An arginine on a loop of the target, methylenetetrahydrofolate reductase from Leptospiraceae, is touched by all three complementarity-determining regions (CDRs) of the starting nanobody. Computation alone, with no measurement, supplies the structures and decides whether a change strengthens binding, weakens it or leaves it as it was.

Target sequence, possibly one domain of the enzyme: MNQILLEVIPRDVQTLLSEVSFVKNNFSQISGINIPDLLRFETRSWVAASKIQNVFPNVIPHLRAIDFDLDHCGHIIEFLQKNSISSVVVIKGDPPTDMSQKVYPTTSIKLIKKLKKEMSSLKVYAAVDQYRSGIKDEFDYIEMKIDAGADGFLTQPFFDLRLIHIFTEKLRGKEVYIGISPVTNEKSQSYWESRNRAYFPRDFQLTMDWNVQFAKEVIDYCSKNHFNMYLMPIRIPLETYLRGIFK

Starting nanobody: EVQLVESGGGLVQPGGSLRLSCAASGRTSGTDAMAWFRQAPGQEREFVAGILVGTGTTLYADSVRGRFTNSRDNSKNTLYLQMNSLRAEDTAVYYCAAVEELFPGTVGEAEFYDYWGQGTLVTVSS

The two are predicted to dock like this:
Amino acid sequence: MNQILLEVIPRDVQTLLSEVSFVKNNFSQISGINIPDLLRFETRSWVAASKIQNVFPNVIPHLRAIDFDLDHCGHIIEFLQKNSISSVVVIKGDPPTDMSQKVYPTTSIKLIKKLKKEMSSLKVYAAVDQYRSGIKDEFDYIEMKIDAGADGFLTQPFFDLRLIHIFTEKLRGKEVYIGISPVTNEKSQSYWESRNRAYFPRDFQLTMDWNVQFAKEVIDYCSKNHFNMYLMPIRIPLETYLRGIFK
Amino acid sequence: EVQLVESGGGLVQPGGSLRLSCAASGRTSGTDAMAWFRQAPGQEREFVAGILVGTGTTLYADSVRGRFTNSRDNSKNTLYLQMNSLRAEDTAVYYCAAVEELFPGTVGEAEFYDYWGQGTLVTVSS
Repeated sequence: MNQILLEVIPRDVQTLLSEVSFVKNNFSQISGINIPDLLRFETRSWVAASKIQNVFPNVIPHLRAIDFDLDHCGHIIEFLQKNSISSVVVIKGDPPTDMSQKVYPTTSIKLIKKLKKEMSSLKVYAAVDQYRSGIKDEFDYIEMKIDAGADGFLTQPFFDLRLIHIFTEKLRGKEVYIGISPVTNEKSQSYWESRNRAYFPRDFQLTMDWNVQFAKEVIDYCSKNHFNMYLMPIRIPLETYLRGIFK
Repeated sequence: EVQLVESGGGLVQPGGSLRLSCAASGRTSGTDAMAWFRQAPGQEREFVAGILVGTGTTLYADSVRGRFTNSRDNSKNTLYLQMNSLRAEDTAVYYCAAVEELFPGTVGEAEFYDYWGQGTLVTVSS
């Protein structure tokens, strides 16, 4: 029930296998892997998932809705079935900055509906963005995704336990992965603040110690309140972070 | 540590061409992106061209699209900027930059690059 995922980027298959094997062997508290679909890499998230599912039983690739033509997406459905991929996260996706890839008017809601219709046993997670709009507007959007067939949710990273409490109050009984990301430098904080409008509390500190303590508090909260979570490490020494949390 | 050394700057007439090089040395494995930025006197540093190392995808500022070509020679670990149809407004110090782990959508944003060269001056003047 209380799953802790690690988000791992698919730089290439060999690097990915090495990283997930290290995590598997050293951090039994990590129960699964989620894999973003990043256009700066050749390896697509669902291909990466198929390569590591023998290491972790719970592997969740991200699908970018904007990349799929709903009239001609049998190839992704067949790939998921052939490789026994049991869960995905559907996100909207941003257009590529160089327009190197065709995009479609496919929304996350449309792709969720399509996947649940074609693969009723597939677990389809959807995104929650706690920063994009007013809280009521985001919960209305969550209800639309549930109506489309979403089985659960992954959030953007939180940095304040009080904000986690506000959102999780209305999400009790739903399968939700609460996201957190360690932030130990000004560049990373600026990214989250400017791109996601993320809220950092007054007592936030740009130190490994603060971020490790925050992760422990969120783990405790999620365990007691029956939520899952995921760790999104970027631009930090991963082993130091995980050892601080779990050792 | 990654070290970046630019070369190829100089004086050129409007309409002329110039090729900049950026030699990367040291620990270059794991680099997500390399880019060219430029800064004219009294101006903010601006993005010129970038390359996503994993796919070879190139990106350009609108002001240089169609005139400049960014490329990378993986065997020599060198980034090139071919500048054609140069204009007076292209006069600036050109900087090579690199980052190991790029935040999504930030290839054009100087503050997210970790490694910088010393710069090479390009002057476009009659």

Residues are numbered sequentially along each chain, without an antibody numbering scheme. The central arginine is target R40, met by binder D32 in CDR1, L52 and T55 in CDR2, and the backbone of L102 in CDR3. CDR1 also reaches target R11, while CDR2 extends to target T97 and D98. CDR3 covers a helical face carrying target K187, S188, Y191 and R195, along with the loop residues I234 and R235. Each round makes one or more swaps in the working design, the best so far, and is judged against it.

Round 1 makes G30->Y/G54->L/Y113->I, and predicted affinity is far lower. In the starting design, the backbones of binder G30 and Y113 hydrogen-bond to target R11 and K187, respectively, and binder G54 grazes target R40 and E42. The variant has no reliable pose, so its contacts cannot be read. Replacing glycines could crowd the interface or strain the loops, but no single swap can be blamed.

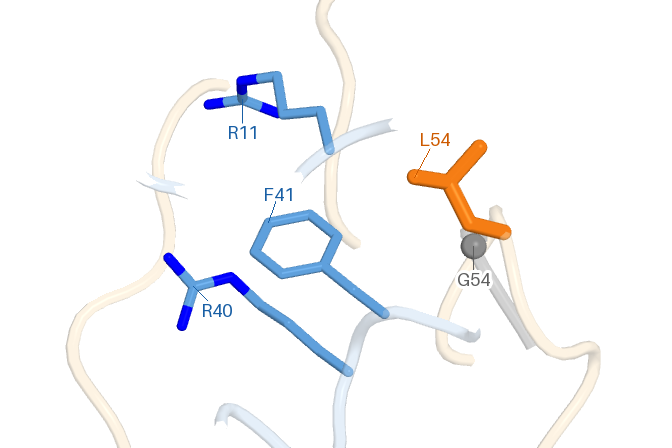
G54->L is shown near target R11, R40 and F41, with the old side chain in gray, the new one in orange and target residues in blue. Here and below, any dashes link polar atoms that lie close in one sampled model; the discussion ignores those that don't recur across predictions.

Round 2 makes L52->Y in CDR2, and the variant is predicted to bind better. The leucine rests against target R40, whereas the tyrosine contacts both R40 and L39. An aromatic ring offers a broad surface to an arginine side chain, which plausibly outweighs the loss of packing between binder T57 and target D98 and between binder L59 and target T97. Y52 enters the working design.

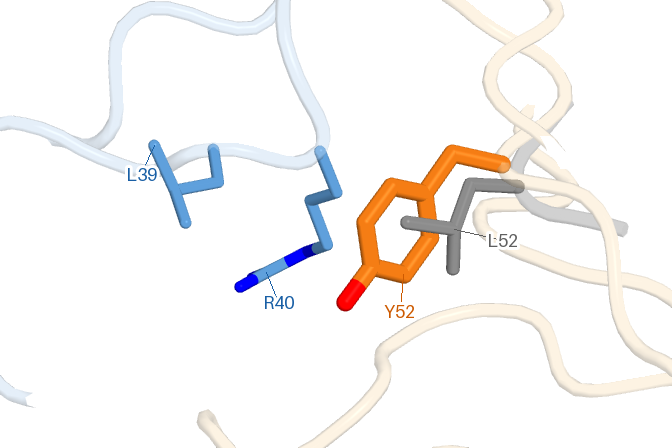
L52->Y is shown with target L39 and R40.

Round 3, D32->G/L59->Y/D114->R, is far inferior by the score. In the working design, binder D32 forms salt bridges with target R11 and R40 and lies against F41, binder L59 touches target D98, and binder D114 pairs with target K187 and R235. The variant cannot be placed with confidence. Removing one acid and turning another into a base probably suits this positively charged site poorly, although the swaps are not separated.

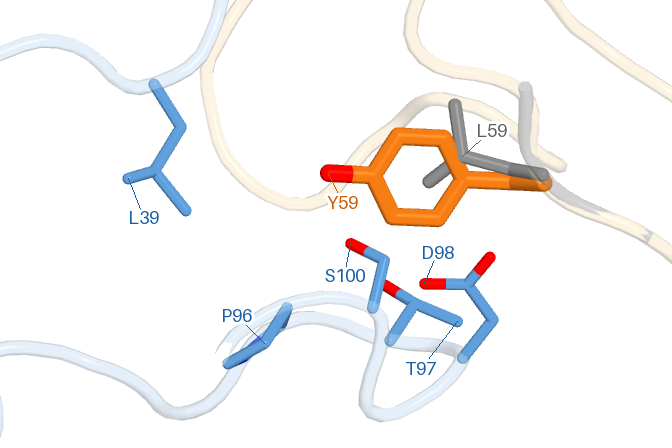
L59->Y is shown near target T97 and D98, with the variant laid onto the earlier design's pose.

In round 4, D32->Y/Y113->D gives a much lower predicted affinity. Again no dependable pose emerges. A tyrosine at binder position 32 cannot replace the charge pairing with target R11 and R40, and an aspartate at 113 removes the ring from a residue whose backbone binds target K187. Either change could be responsible.

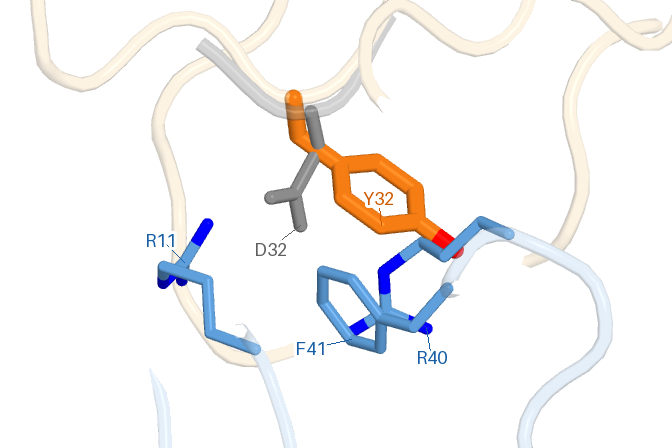
D32->Y is shown near target R11, R40 and F41, with the variant laid onto the earlier design's pose.

Round 5 introduces E101->L/P104->E in CDR3, and the result is superior by the score. Binder L101 keeps the glutamate's packing on target I234 and R235 and its backbone hydrogen bond to R235. It gives up a hydrogen bond to the R235 backbone but reaches target I9. Binder E104 retains the proline's backbone bond to target Y191, while adding contact with L38 and a salt bridge to R40.

Elsewhere, binder T57 and L59 regain their lost contacts, while the salt bridge from binder D32 to target R11 and the contact of binder Y52 with target L39 disappear. A hydrocarbon between isoleucines and an acid beside an arginine both make chemical sense, so the credit stays shared. Both swaps are carried forward.

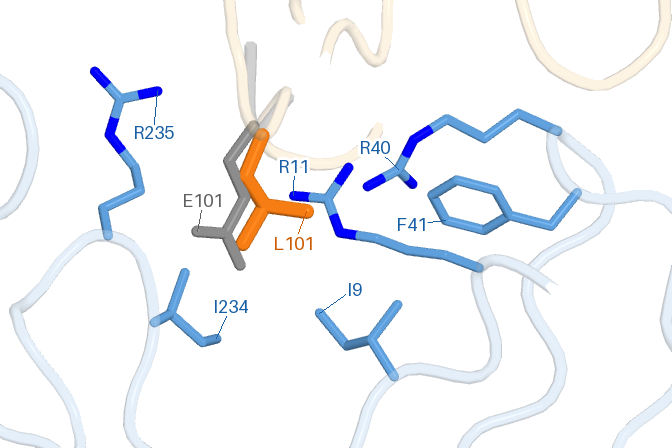
E101->L is shown with target residues including I9, I234 and R235.

Round 6 tests Y113->W alone, and the variant is predicted to bind worse. The backbone hydrogen bond to target K187 survives. Binder D32 and E100 gain salt bridges to target R11, but E100 loses its backbone bond to that residue, and binder L101 comes away from target I9 and I234. The larger ring may disturb how CDR3 sits, since it adds no target contact of its own.

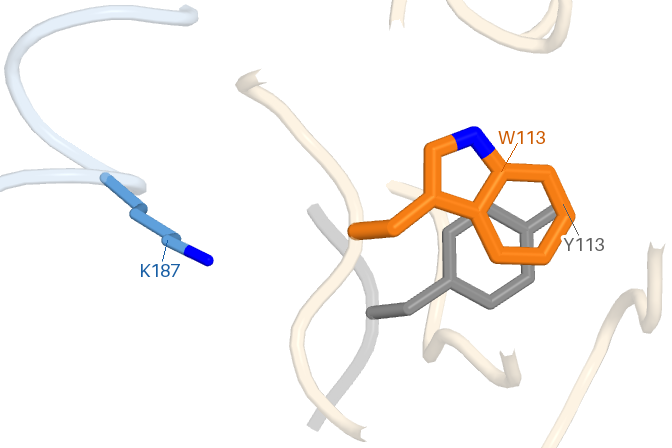
Y113->W is shown with target K187.

With G30->Y/F112->L in round 7, predicted affinity falls sharply. Binder Y30 keeps the backbone bond to target R11 and adds packing against R11 and T15. Binder L112 still touches target K187 and gains a backbone bond to R235, but lacks the phenylalanine's contact with Y191. CDR2 also loses contacts with target E42, T97 and D98. The missing aromatic contact is a plausible cost, though the effect of Y30 is not isolated.

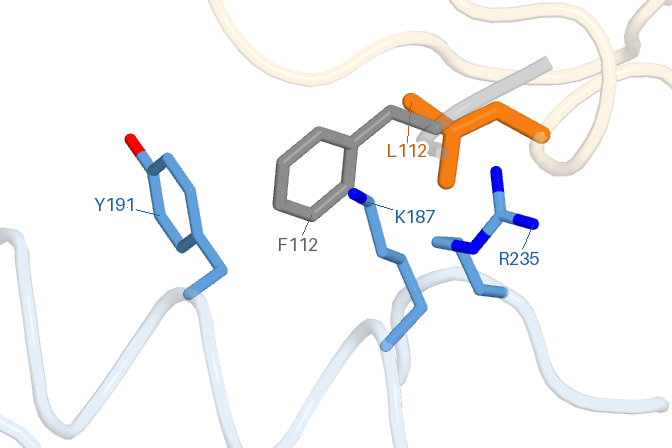
F112->L is shown with target K187, Y191 and R235.

Round 8 combines Y52->E/L101->M/G108->L and is predicted to bind much worse. Binder E52 lies against target R40, as the tyrosine does, but forms no salt bridge with it. Binder M101 holds target I234 and R235 while losing I9, and position 108 has no lasting target contact with either side chain. Binder D32 recovers its salt bridge to target R11 but stops packing on R40. Poorer packing may contribute, as may strain from replacing a loop glycine.

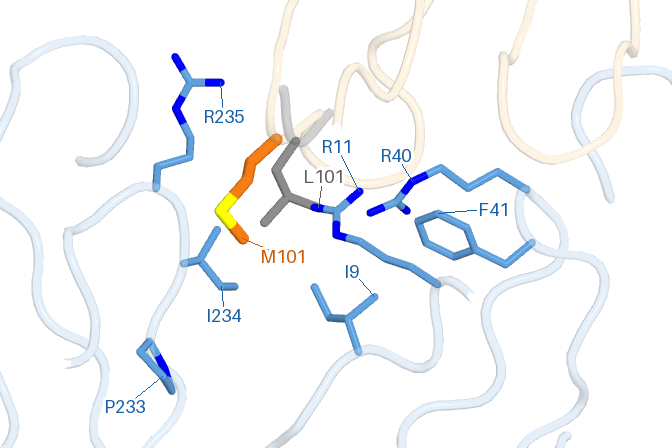
L101->M is shown with target residues including I9, I234 and R235.

The single swap of round 9, G105->I, is markedly inferior by the score. The backbone of binder G105 hydrogen-bonds to target R195, whereas the isoleucine only brushes Y191 and R195. Binder L102 and F103 pick up contacts with target Y191 and W192, respectively, while the contacts of binder D32 with target F41, L59 with T97 and E100 with R11 are lost. These scattered changes suggest that a bulky, branched residue reshapes a part of CDR3 that relies on glycine's small size or backbone freedom.

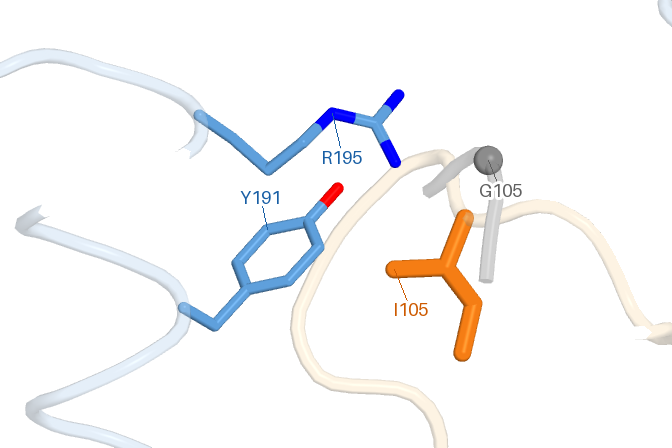
G105->I is shown with target Y191 and R195.

Round 10 makes V99->E, and predicted affinity is lower. The valine has only a glancing contact with target R235, while the glutamate forms a salt bridge with K187. Binder T57 loses its contact with target D98. The contacts do not readily explain the decline. One possibility is that this position at the base of CDR3 is better served by a nonpolar side chain.

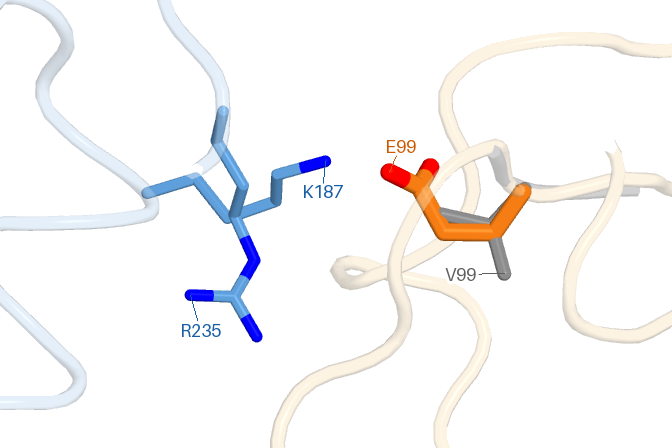
V99->E is shown with target K187 and R235.

In round 11, L59->N/Y113->R is predicted to bind far worse. The nanobody adopts a different pose, in which binder N59 hydrogen-bonds to target D98 and touches S100, replacing the leucine's packing on T97 and D98. Binder R113 has no persistent target contact, so the backbone bond to K187 is gone. A positive charge near that lysine may be unwelcome, but two swaps and a changed pose leave the cause uncertain.

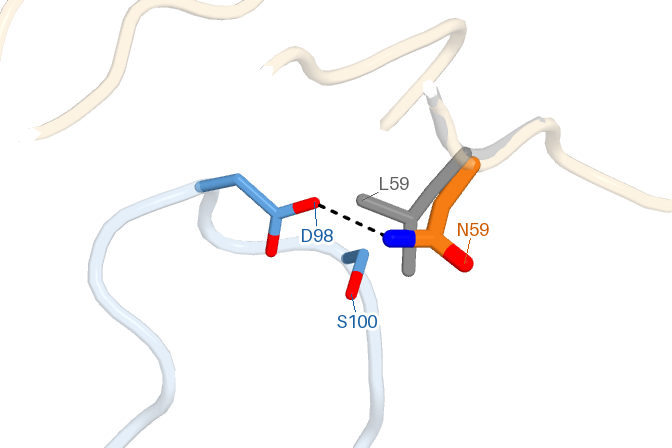
L59->N is shown with target D98 and S100, with the old binder laid onto the new pose.

Round 12 makes F103->V, which is far inferior by the score. Binder F103 sits among target S188, Y191, I234 and R235, linking the helix to the nearby loop. With valine, no trustworthy pose is found. Because this is the only swap, the result suggests that the site needs a large side chain here, and that nonpolar character alone is insufficient.

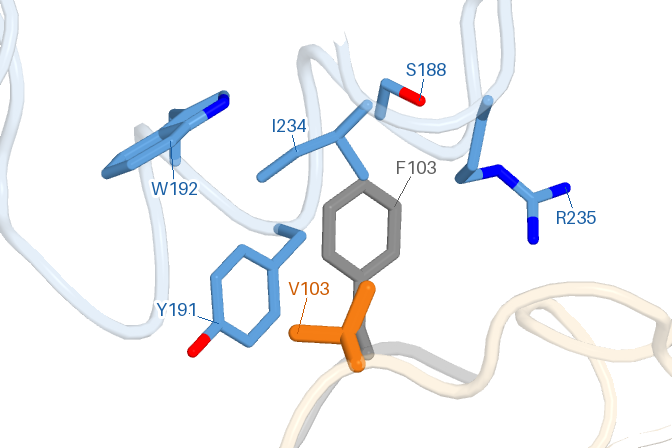
F103->V is shown with target residues including S188, Y191, I234 and R235.

Round 13 brings G30->R/V99->I/F103->Y, and predicted affinity is higher. Binder R30 keeps the backbone bond to target R11, lies against it despite their like charges, and forms a salt bridge with target E19. Binder I99 makes no sustained target contact. Binder Y103 preserves the ring's packing on target S188, Y191 and R235, exchanges I234 for K187, and hydrogen-bonds to both the side chain and backbone of S188.

Binder L102 gains packing on target R40 and a backbone bond to R235, while binder G105 loses its bond to target R195 and binder D114 its salt bridge to R235. The new hydroxyl and the pairing with E19 are both plausible sources of the gain, but neither is tested alone. All three swaps join the working design.

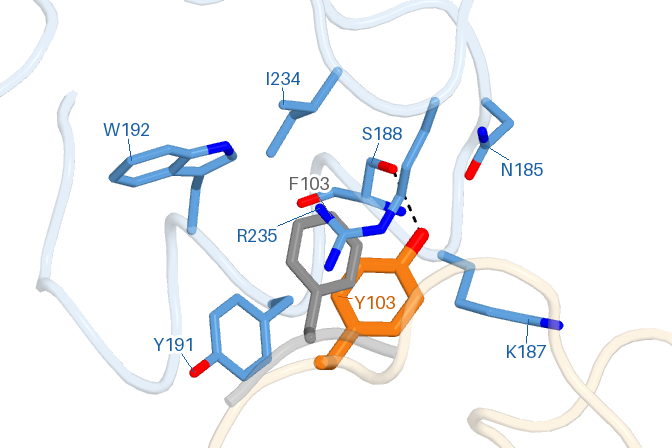
F103->Y is shown with target residues including K187, S188, Y191 and R235.

Round 14 applies Y113->W to this updated design, and it is predicted to bind much worse. This time the backbone bond to target K187 is lost, as is the contact of binder T57 with target D98. Tryptophan is thus unfavorable in both backgrounds, whether or not that bond survives. The tyrosine may help to hold the loop in shape, a role that target contacts would not reveal.

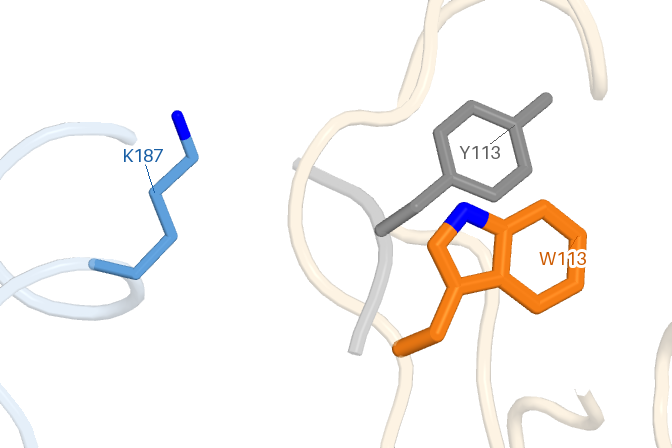
Y113->W is shown beside target K187.

Round 15 pairs E109->D/Y113->W, and predicted affinity is far lower. In the working design, binder E109 forms a salt bridge with target R195 and the Y113 backbone binds target K187. The variant's placement is too uncertain to show whether either persists. The tryptophan is already costly alone, so this round says little about the shorter acid.

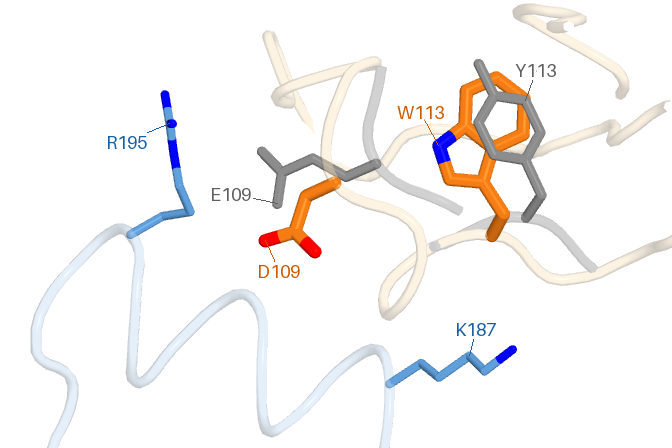
E109->D/Y113->W is shown with target R195 and K187.

Round 16 tests E109->D alone, and predicted affinity is essentially unchanged. The aspartate keeps the salt bridge to target R195, whose long, flexible side chain can presumably meet either acid. This points to W113 as the main liability in the previous round. The working design retains E109.

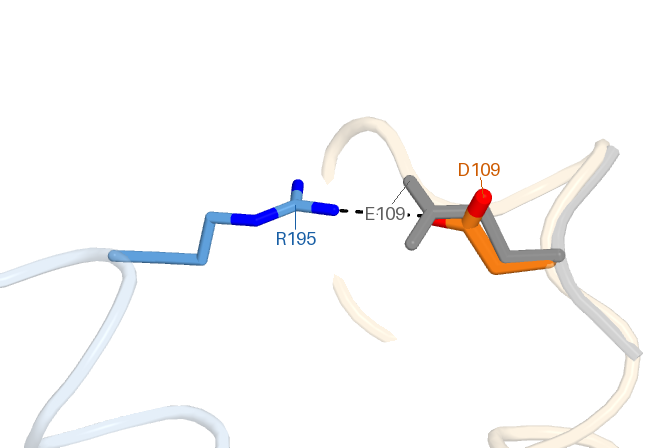
E109->D is shown with target R195.

In round 17, T31->V/E109->D/Y113->W is greatly inferior by the score. Binder T31 in CDR1 has no stable target contact to lose, and the variant yields no credible pose in which to examine the links to target R195 and K187. The valine does not rescue the other two swaps, and its own effect remains unknown.

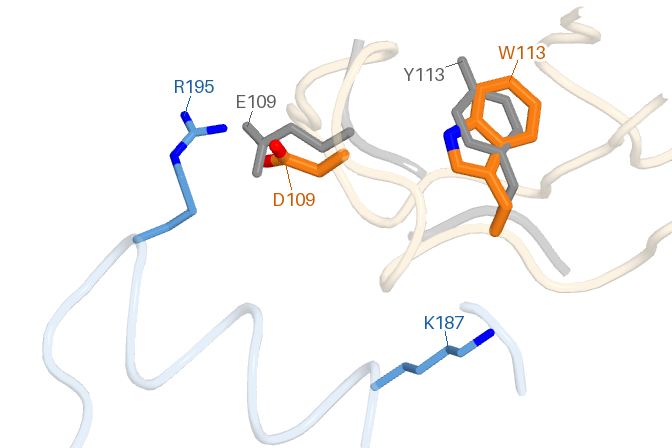
E109->D/Y113->W is shown alongside target R195 and K187.

The best design overall is that of round 13, which carries G30->R/L52->Y/V99->I/E101->L/F103->Y/P104->E. It is predicted to bind far better than the starting nanobody, and its interface is modelled with confidence.

Final nanobody: EVQLVESGGGLVQPGGSLRLSCAASGRTSRTDAMAWFRQAPGQEREFVAGIYVGTGTTLYADSVRGRFTNSRDNSKNTLYLQMNSLRAEDTAVYYCAAIELLYEGTVGEAEFYDYWGQGTLVTVSS

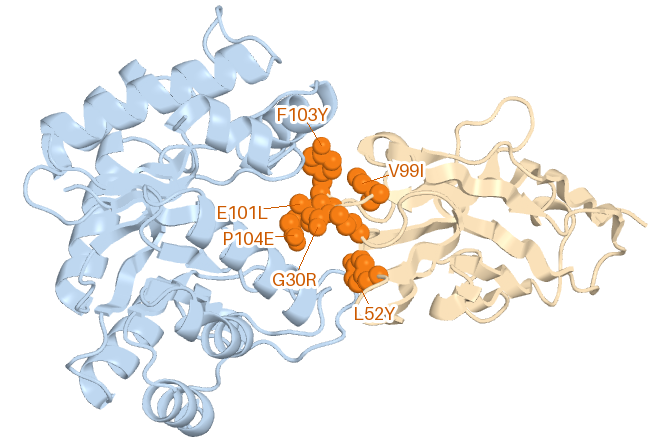
The whole final complex is shown with the target in pale blue, the binder in pale orange and the side chains that differ from the start as orange spheres.

For this target, the predictions favor a binder that combines close packing with well-placed acids. Target R40 is best served by a tyrosine at binder position 52, with D32 and E104 supplying negative charge. The patch around target S188, Y191 and R235 calls for a large aromatic residue at binder 103, with tyrosine adding hydrogen bonds. The best design also sets L101 against target I9 and I234, F112 against Y191, D114 against K187 and R30 against E19, although their individual contributions are unresolved. Either acid at binder 109 serves target R195.

The predictions also favor keeping glycine at binder 105, tyrosine at 113 and a nonpolar residue at 99. The clearest swaps to avoid are valine at 103, isoleucine at 105, tryptophan at 113 and glutamate at 99, and every combination that removes D32 fares poorly. Although the site is rich in positive charge, an extra salt bridge does not by itself ensure higher predicted affinity.